Recognition of a DUF985 protein by a helical minibinder

The target is a bacterial protein containing a DUF985 domain. The site is a patch of strands and loops with helices at its edges, and the binder is a 63-residue chain with three helices.

Target sequence: MTDPHHDTPLPDDALRRIETLGLAPHPEGGWYRRIHTGTVPVHRPDGSERPGITLIHYLLPAGMHSAWHRVDGDEIWHYLDGDPLTLWHMGAQGTPARITLGPAARGSQANPVAVIPAGDWQAATPDGRWTLTACAVGPGFDFAGFTLLREREGGRAWLGRHAPDLLHLL

Starting binder: DDDDDDERIERQMERYGMMLFQFQQGGKPDSSDYKETRKKFLKLYSKKGFPREFFISFFFRRR

The predicted pose of the binder on its target:
């Protein structure tokens, strides 16, 4: 019997990519694999050491989203394959900005590359069946610098005041 | 019975998911342990999908 899990199963072509690229689940949602950790370290203003850069493959299928999160480095999203992806980000002022990440095509508003400044809240959904990206973070990603908005005290209320239409991405 | 087995499978998926995350934090996403753990995770995932609280339970304390 092939049925039931608690949510809808991924389509076969998304599963094949997850298998081929060696992806595993990410705490924010979606599937990822770290493919590079820079060997030249940097120090942050608080004295902590990080790789200079980290890079992942990141696949986001329909039915999942990248939950509102913040990292303490700049993050660069590179579209690689699949359907476009809608990316949102918000600074401390709470004004959402929307970016369509996807191939540069005539008549399209998609951007193949997007930069989310360090400290901005960000979230994403695929526009279709799945989107494959590469995401670089510099200074490199560490879990100590990663925050989910839903786990921050007052985070849901803050989002409800500033972008109630985007609460579904918590 | 089946509900108890489902809970056991869900906890096992959470454990594998946390192990996979830790392997990637440690820079070992191509190690044989990562690959084997990932195979086990994907086998359970193909049967069950994500439990409804899977991504929240990565941290257990929902902090």
């Amino acid at each position: 019997m092939t049925d039931p899990h608690h949510d809808t199963p991924l389509p076969d072509d998304a599963l094949r990519r997850i298998e081929t690229l060696g992806l595993a689940p990410h705490p924010e949602g979606g599937w990822y694999r770290r493919i590079h950790t820079g060997t030249v370290p940097v120090h942050r203003p608080d004295g902590s050491e990080r790789p200079g850069i980290t890079l992942i493959h990141y696949l986001l299928p329909a039915g999942m989203h990248s939950a509102w999160h913040r990292v303490d480095g700049d993050e660069i999203w590179h579209y690689l394959d699949g359907d476009p992806l809608t990316l949102w980000h918000m600074g401390a002022q709470g004004t959402p900005a929307r970016i369509t990440l996807g191939p540069a095509a005539r008549g399209s508003q998609a951007n193949p590359v997007a930069v989310i400044p360090a400290g901005d809240w960000q979230a994403a959904t695929p526009d279709g069946r799945w989107t494959l990206t590469a995401c670089a973070v510099g200074p490199g990603f560490d879990f100590a610098g990663f925050t989910l908005l839903r786990e921050r005290e007052g985070g849901r209320a803050w989002l409800g005041r500033h972008a109630p239409d985007l609460l579904h991405l918590l | 019975d089946d509900d108890d087995d489902d809970e056991r499978i869900e906890r096992q998926m959470e454990r594998y998911g946390m192990m996979l995350f830790q392997f990637q934090q440690g820079g070992k996403p191509d190690s044989s342990d990562y690959k084997e753990t990932r195979k086990k995770f994907l086998k359970l995932y193909s049967k069950k999908g994500f439990p409804r609280e899977f991504f929240i339970s990565f941290f257990f304390r929902r902090r």

All structures and effects here are computed, so each verdict rests on prediction and not on an assay. Every mutant is made from the running best and compared with it. Residues belong to the binder unless called the target's.

1. K48E+P51A+F59Q. F59 lies against target P27, F143, L148 and E151, while K48 grazes target H5 and H6 and P51 makes no lasting contact. The mutant is flagged as probably much looser than the starting design. Q59 only skims the surface, and R38 and F50 lose contacts too. Removing a ring from a largely nonpolar patch is a plausible cause, though the other mutations may contribute.

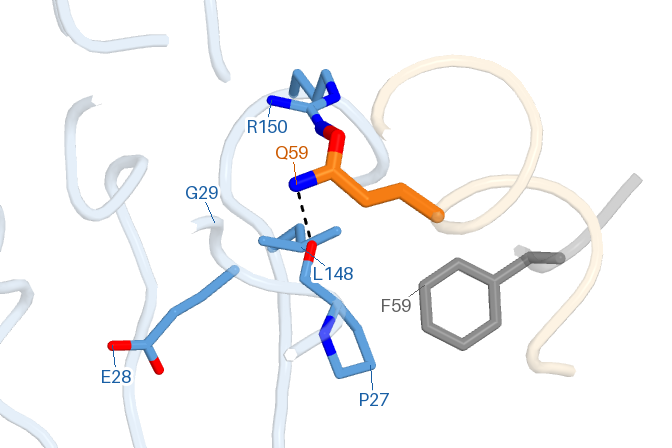
F59Q near target P27, E28, G29, L148 and R150, with the old binder laid onto the new pose, the old side chain gray, the new one orange and target residues blue. Only one of the repeated predictions is pictured each time, with dashes for its possible hydrogen bonds; the text follows the consensus of the predictions, so the two can differ.

2. Q24N+P29T+F59Y. Q24 hydrogen-bonds to the backbone of target Y32 and R34, P29 rests on target R34, and F59 covers its nonpolar patch. The binder bearing these mutations is predicted to stick better, and becomes the running best. N24 keeps the bond to target R34, T29 bonds to target R33 and R34, and Y59 lies on target P27. Threonine offers a hydroxyl and a backbone NH that proline lacks, which may explain the gain, but no mutation is tested alone.

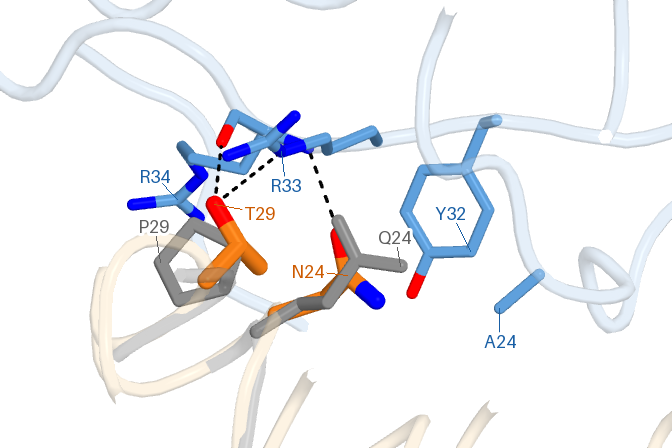
Q24N and P29T beside target A24, Y32, R33 and R34.

3. E10S+N24Y+R52L. N24 touches target Y32 and bonds to the target R34 backbone. E10 has no stable partner, and R52 brushes target D7, M64 and H65. The predicted consequence is greatly weakened binding. The model cannot place this binder reliably, so new contacts are unknown. Tyrosine may be too bulky for a position so close to the target backbone.

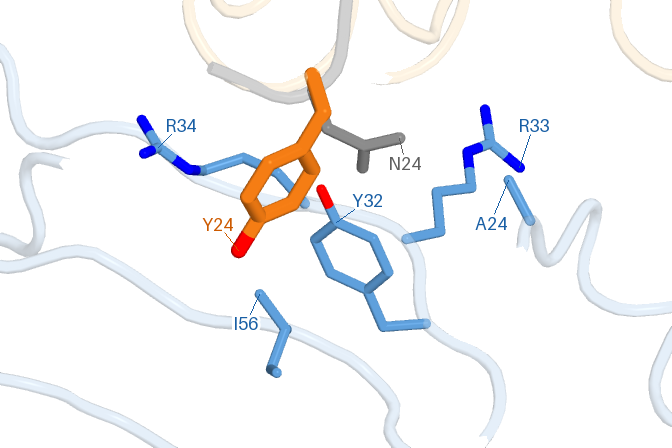
N24Y laid onto the earlier design's pose, near target Y32, R33 and R34.

4. Y34F+F41M+R63K. Y34 bonds to the backbone of target G22, F41 covers target P25 and W31, and R63 bonds to the backbone of target F143 and F146. This is probably a much worse binder. F34 meets target A24 but has no hydroxyl to bond with, M41 retains only target P25, and K63 disengages. Each mutation gives something up, so the cost cannot be apportioned.

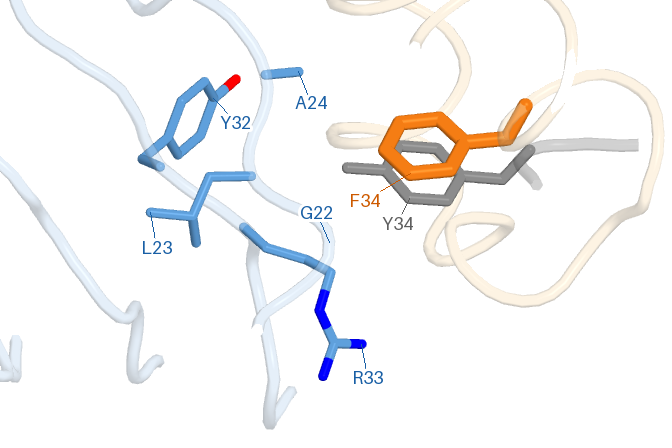
Y34F beside target G22, L23 and A24.

5. Y34I+F41L+Y45N. All three old residues are aromatics of the second helix: Y34 bonds to target G22, F41 spans target P25 and W31, and Y45 spans target L10 and W31. Computed affinity turns out far lower. I34 loses touch, L41 keeps only target W31, and N45 only target L10. The binder shifts, and T29 leaves target R33. The smaller side chains apparently cannot bridge the surface as the rings do.

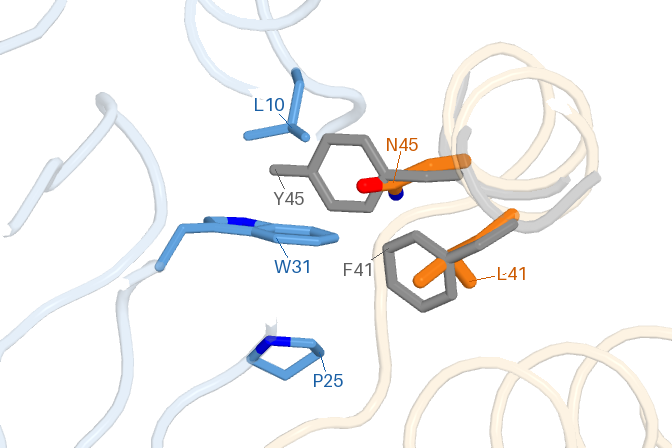
Y45N and F41L near target L10, P25 and W31, with the old binder laid onto the new pose.

6. E10Q+F21I+E53P. F21 sits on target P27 and F143, E53 forms a salt bridge with target R150, and E10 is unengaged. The mutant is probably indistinguishable from the running best, which is retained. I21 keeps both partners, P53 merely grazes target M64, and Q25 gains contact with target D142. Position 21 seems to need nonpolar bulk more than a ring, and the salt bridge looks dispensable, unless gains and losses cancel.

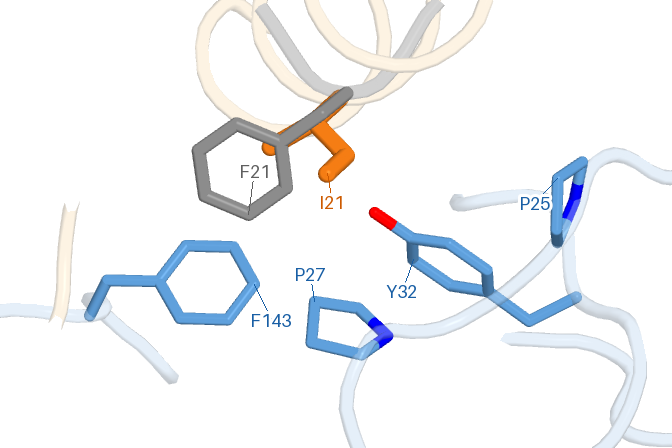
F21I beside target P25, P27, Y32 and F143.

7. G49P. G49, in the loop between the second and third helices, lightly touches target H6. The binder bearing proline is expected to stick about as well as the running best, and the mutation is not kept. P49 settles against target H6, a contact that appears to add little.

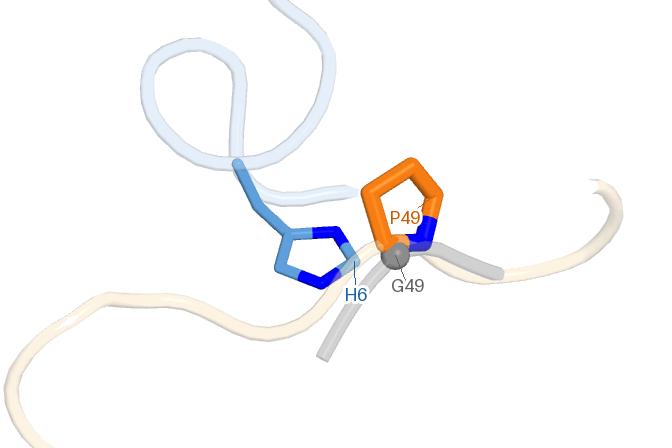
G49P beside target H6.

8. Y34R. Y34 makes its hydrogen bond to the target G22 backbone. The computed consequence is severely weakened binding, with no dependable placement of the binder. Although arginine can donate hydrogen bonds, its flexible, charged chain presumably cannot replace a hydroxyl held on a rigid ring. This single mutation shows that position 34 matters in its own right.

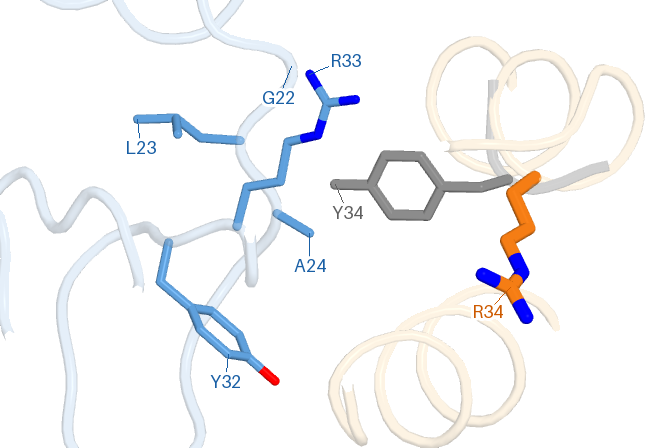
Y34R laid onto the earlier design's pose, near target G22, L23 and A24.

9. D33E+F55Y+R62L. F55 lies on target P25 and P27, whereas D33 and R62 have no regular partners. This is probably a better binder, and it becomes the running best. L62 reaches target P27 and F143, Y55 touches target P27, G29 and M64, and E33 stays free. F54 and F58 also pick up target P25. Leucine in place of an idle charge plausibly extends the nonpolar interface, though three mutations share the result.

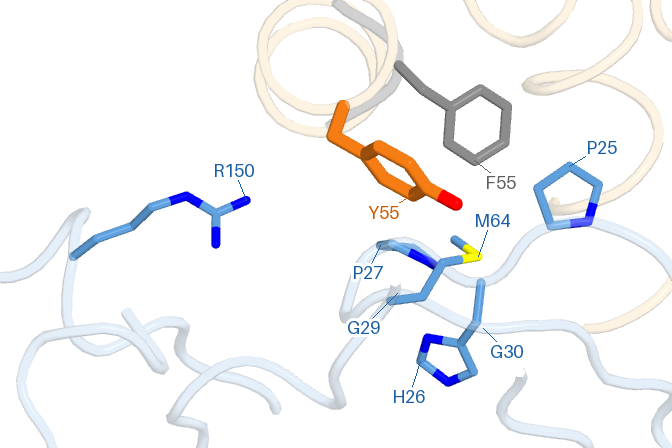
F55Y among target P25, H26, P27, G29 and M64.

10. G49P. In the current running best, G49 makes no persistent contact. Predicted affinity turns out lower, and glycine stays. P49 only brushes target D7, neighbouring F50 loses target P25 and W31, and Q25 loses a hydrogen bond to target D142. Proline restricts the backbone and may misplace F50 here, although the contacts do not explain why mutant 7 tolerates it.

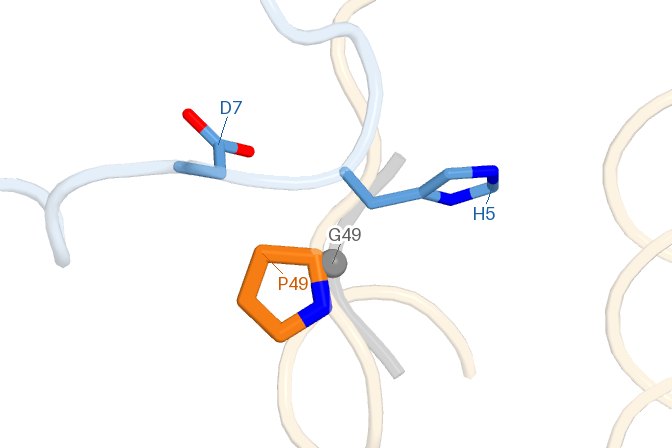
G49P near target H5 and D7.

11. Y55F. Y55 rests on target P27, G29 and M64. The reversion is flagged as probably tighter, and becomes the running best. F55 holds target G29 and M64 and gains no partner, so contacts alone do not explain the improvement. A hydroxyl may be costly to bury in this nonpolar spot. The gain in mutant 9 therefore probably comes from D33E or R62L, both of which are carried forward.

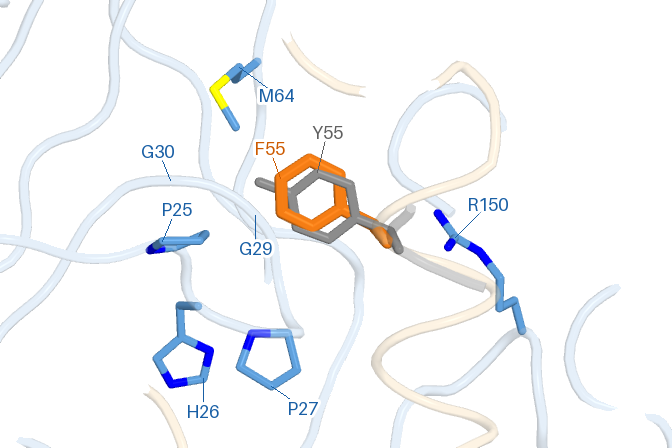
Y55F among target P25, H26, P27, G29 and M64.

12. F50L+F55Y+R63Q. F50 covers target P25, W31 and M64, and its backbone bonds to target D7. F55 meets target G29 and M64, and R63 grazes target F143. The binder bearing these mutations is predicted to stick worse. L50 makes only glancing contacts, as does Q63. Y55 touches more residues than F55, but mutant 11 already counts against tyrosine, and the smaller leucine may add to the loss.

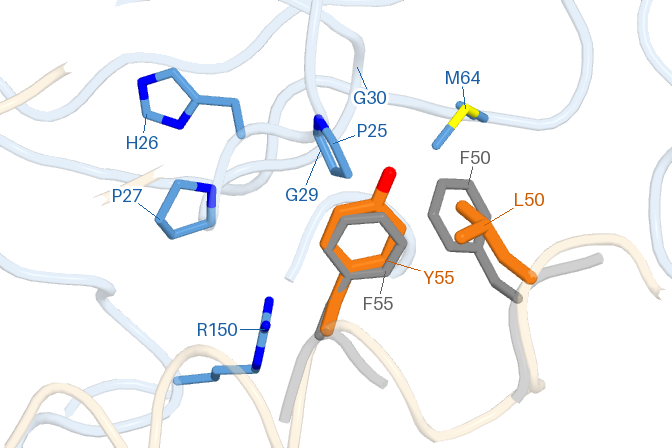
F55Y and F50L near target P25, P27, G29 and M64.

13. L20A+G49R+F55L. L20 leans on target A24, G49 brushes target D7, and F55 lies against target G29 and M64. The expected consequence is much weaker binding. A20 scarcely reaches its partner, R49 finds none, and L55 moves to target P25. N24 and Q25 also lose contacts with target R34. Shrinking two nonpolar residues probably loosens the fit, though the loss of glycine may matter too.

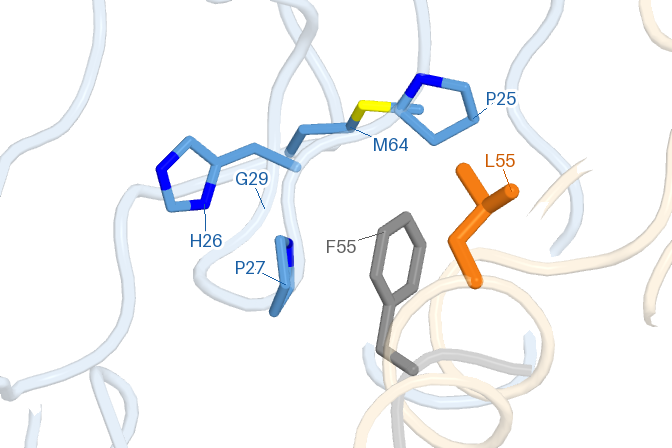
F55L near target P25, P27, G29 and M64.

14. G49P. With phenylalanine at 55, G49 lightly touches target D7. The proline mutant is probably a worse binder. P49 lies against target H6 and gains a backbone hydrogen bond to it, but F50 again loses target P25, and Q25 its bond to target D142. The local gain seems not to repay the disturbance elsewhere.

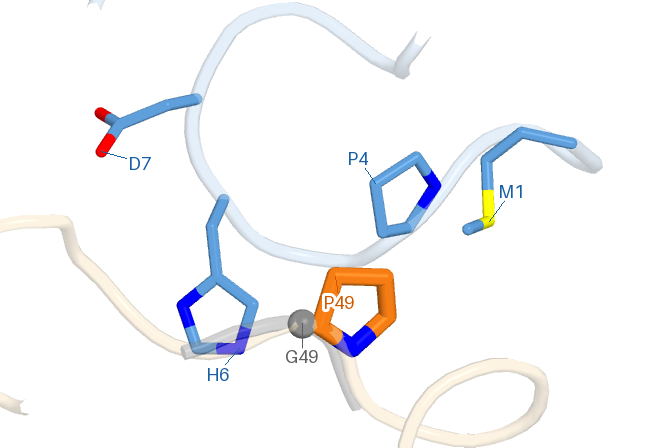
G49P near target M1, P4, H6 and D7.

15. N24W. N24 fits against target Y32 and R34, and bonds to the latter through both backbone and side chain. Modelled affinity turns out far lower, and no reliable complex emerges. Tryptophan probably crowds the target strand and cannot reproduce the small amide's bonding, a reading that also fits N24Y in mutant 3.

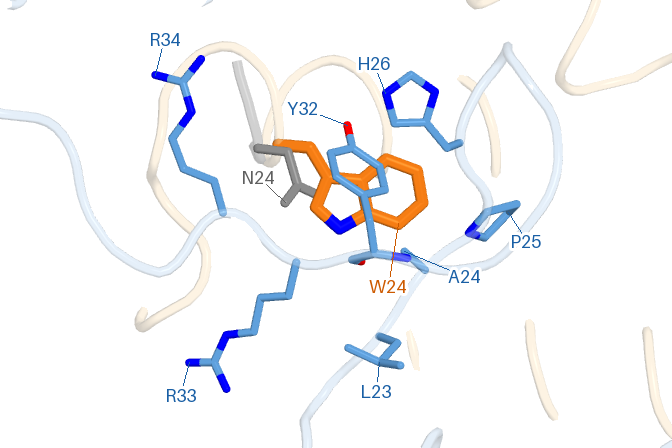
N24W laid onto the earlier design's pose, near target Y32, R33 and R34.

16. D2E+G49P+F55Y. D2 is unengaged, G49 skims target D7, and F55 touches target G29 and M64. The mutant is flagged as probably far looser than the running best. The binder shifts: E2 and P49 hold nothing, Y55 lies on target P25, and N24, Y34 and R38 each lose a contact. G49P and F55Y are each unfavorable alone in this background, and their costs likely accumulate.

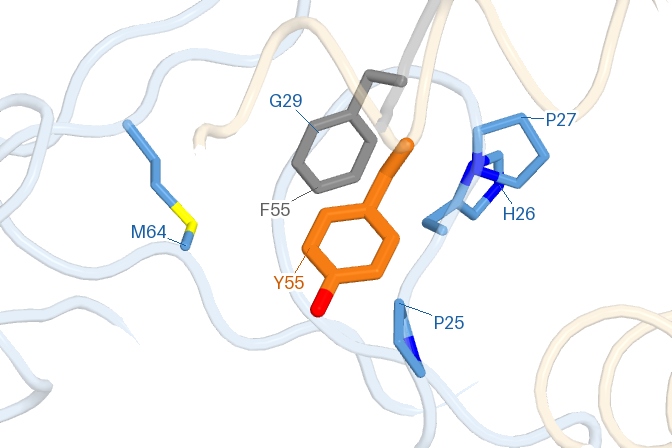
F55Y near target P25, H26, P27, G29 and M64.

17. D3E+F50L+F55Y. D3 grazes target M1, F50 spans target P25, W31 and M64, and F55 adjoins it on target G29 and M64. This binder is expected to stick worse than the running best. E3 is free, L50 only brushes target D7 and M64, and Y55 adds target H26 and P27. As in mutant 12, the effect of leucine cannot be separated from that of tyrosine.

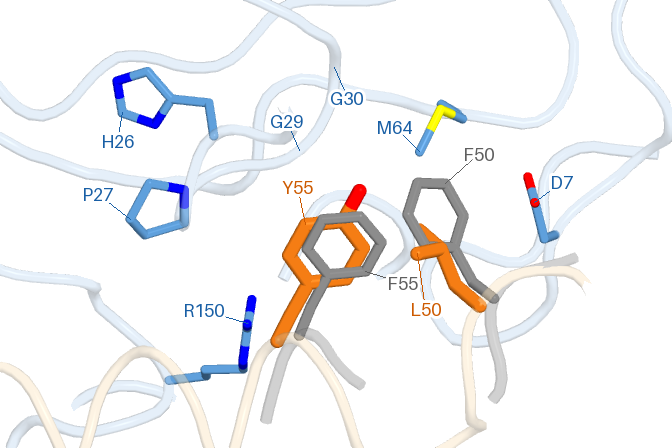
F55Y and F50L near target D7, H26, P27, G29 and M64.

18. D5E+F50A+R63Q. F50 occupies the surface formed by target P25, W31 and M64, D5 has no fixed partner, and R63 skims target F143. The predicted consequence is weakened binding. A50 keeps only a faint contact with target D7, E5 and Q63 are free, and F55 and F58 each lose a partner. With position 55 unchanged, the missing ring at 50 is the likeliest cause, though it is not isolated.

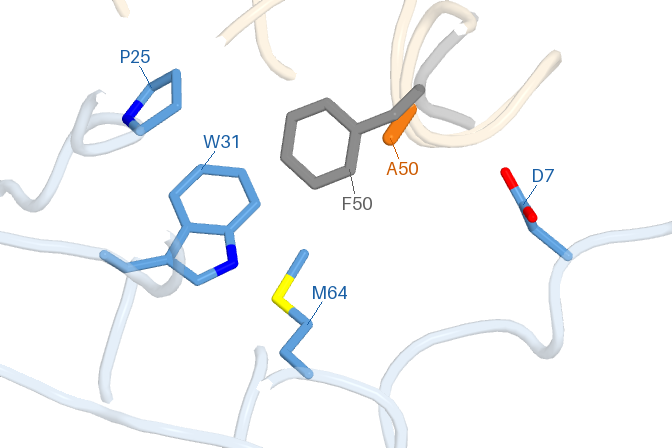
F50A near target D7, P25, W31 and M64.

The overall best is mutant 11, which differs from the start by Q24N+P29T+D33E+F59Y+R62L. It is predicted to bind far better than the starting design, and its interface is modelled with confidence.

Final binder: DDDDDDERIERQMERYGMMLFQFNQGGKTDSSEYKETRKKFLKLYSKKGFPREFFISFYFRLR

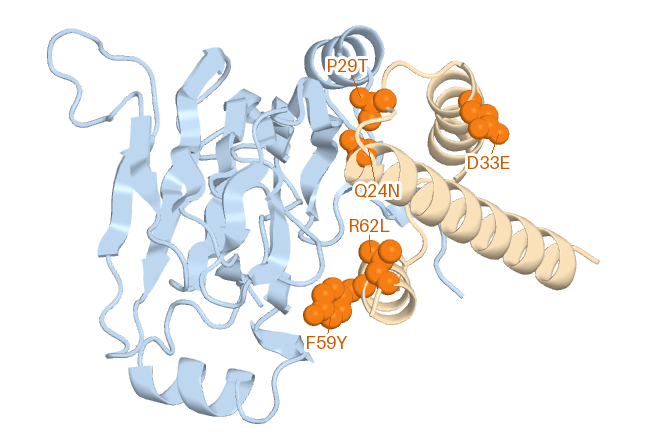
The final complex, with the target pale blue, the binder pale orange and the side chains that differ from the start as orange spheres.

The predictions favor a broad nonpolar face bordered by well-placed hydrogen bonds. Aromatic F41, Y45 and F50 cover target W31 and the nearby L10, P25 and M64. F54, F55 and F58 continue across target P25, P27 and G29, with phenylalanine preferred to tyrosine at 55. Around target P27, F143 and L148, the favored set is a ring at 59, leucine at 62 and a nonpolar residue at 21, where isoleucine also seems to serve.

The polar border calls for compact N24 and T29, with Q25, along target R33 and R34, and for D30 paired with target R33. Y34 and R38 supply hydrogen bonds to the backbone around target G22, while L20 covers target A24.

The predictions argue against large rings at 24, replacing tyrosine at 34 and proline at 49, and, on evidence from combined mutations, against giving up the rings at 41, 45, 50, 55 and 59. An added contact is not enough in itself: it appears to help only when the surrounding contacts stay in place and the side chain suits the surface it meets.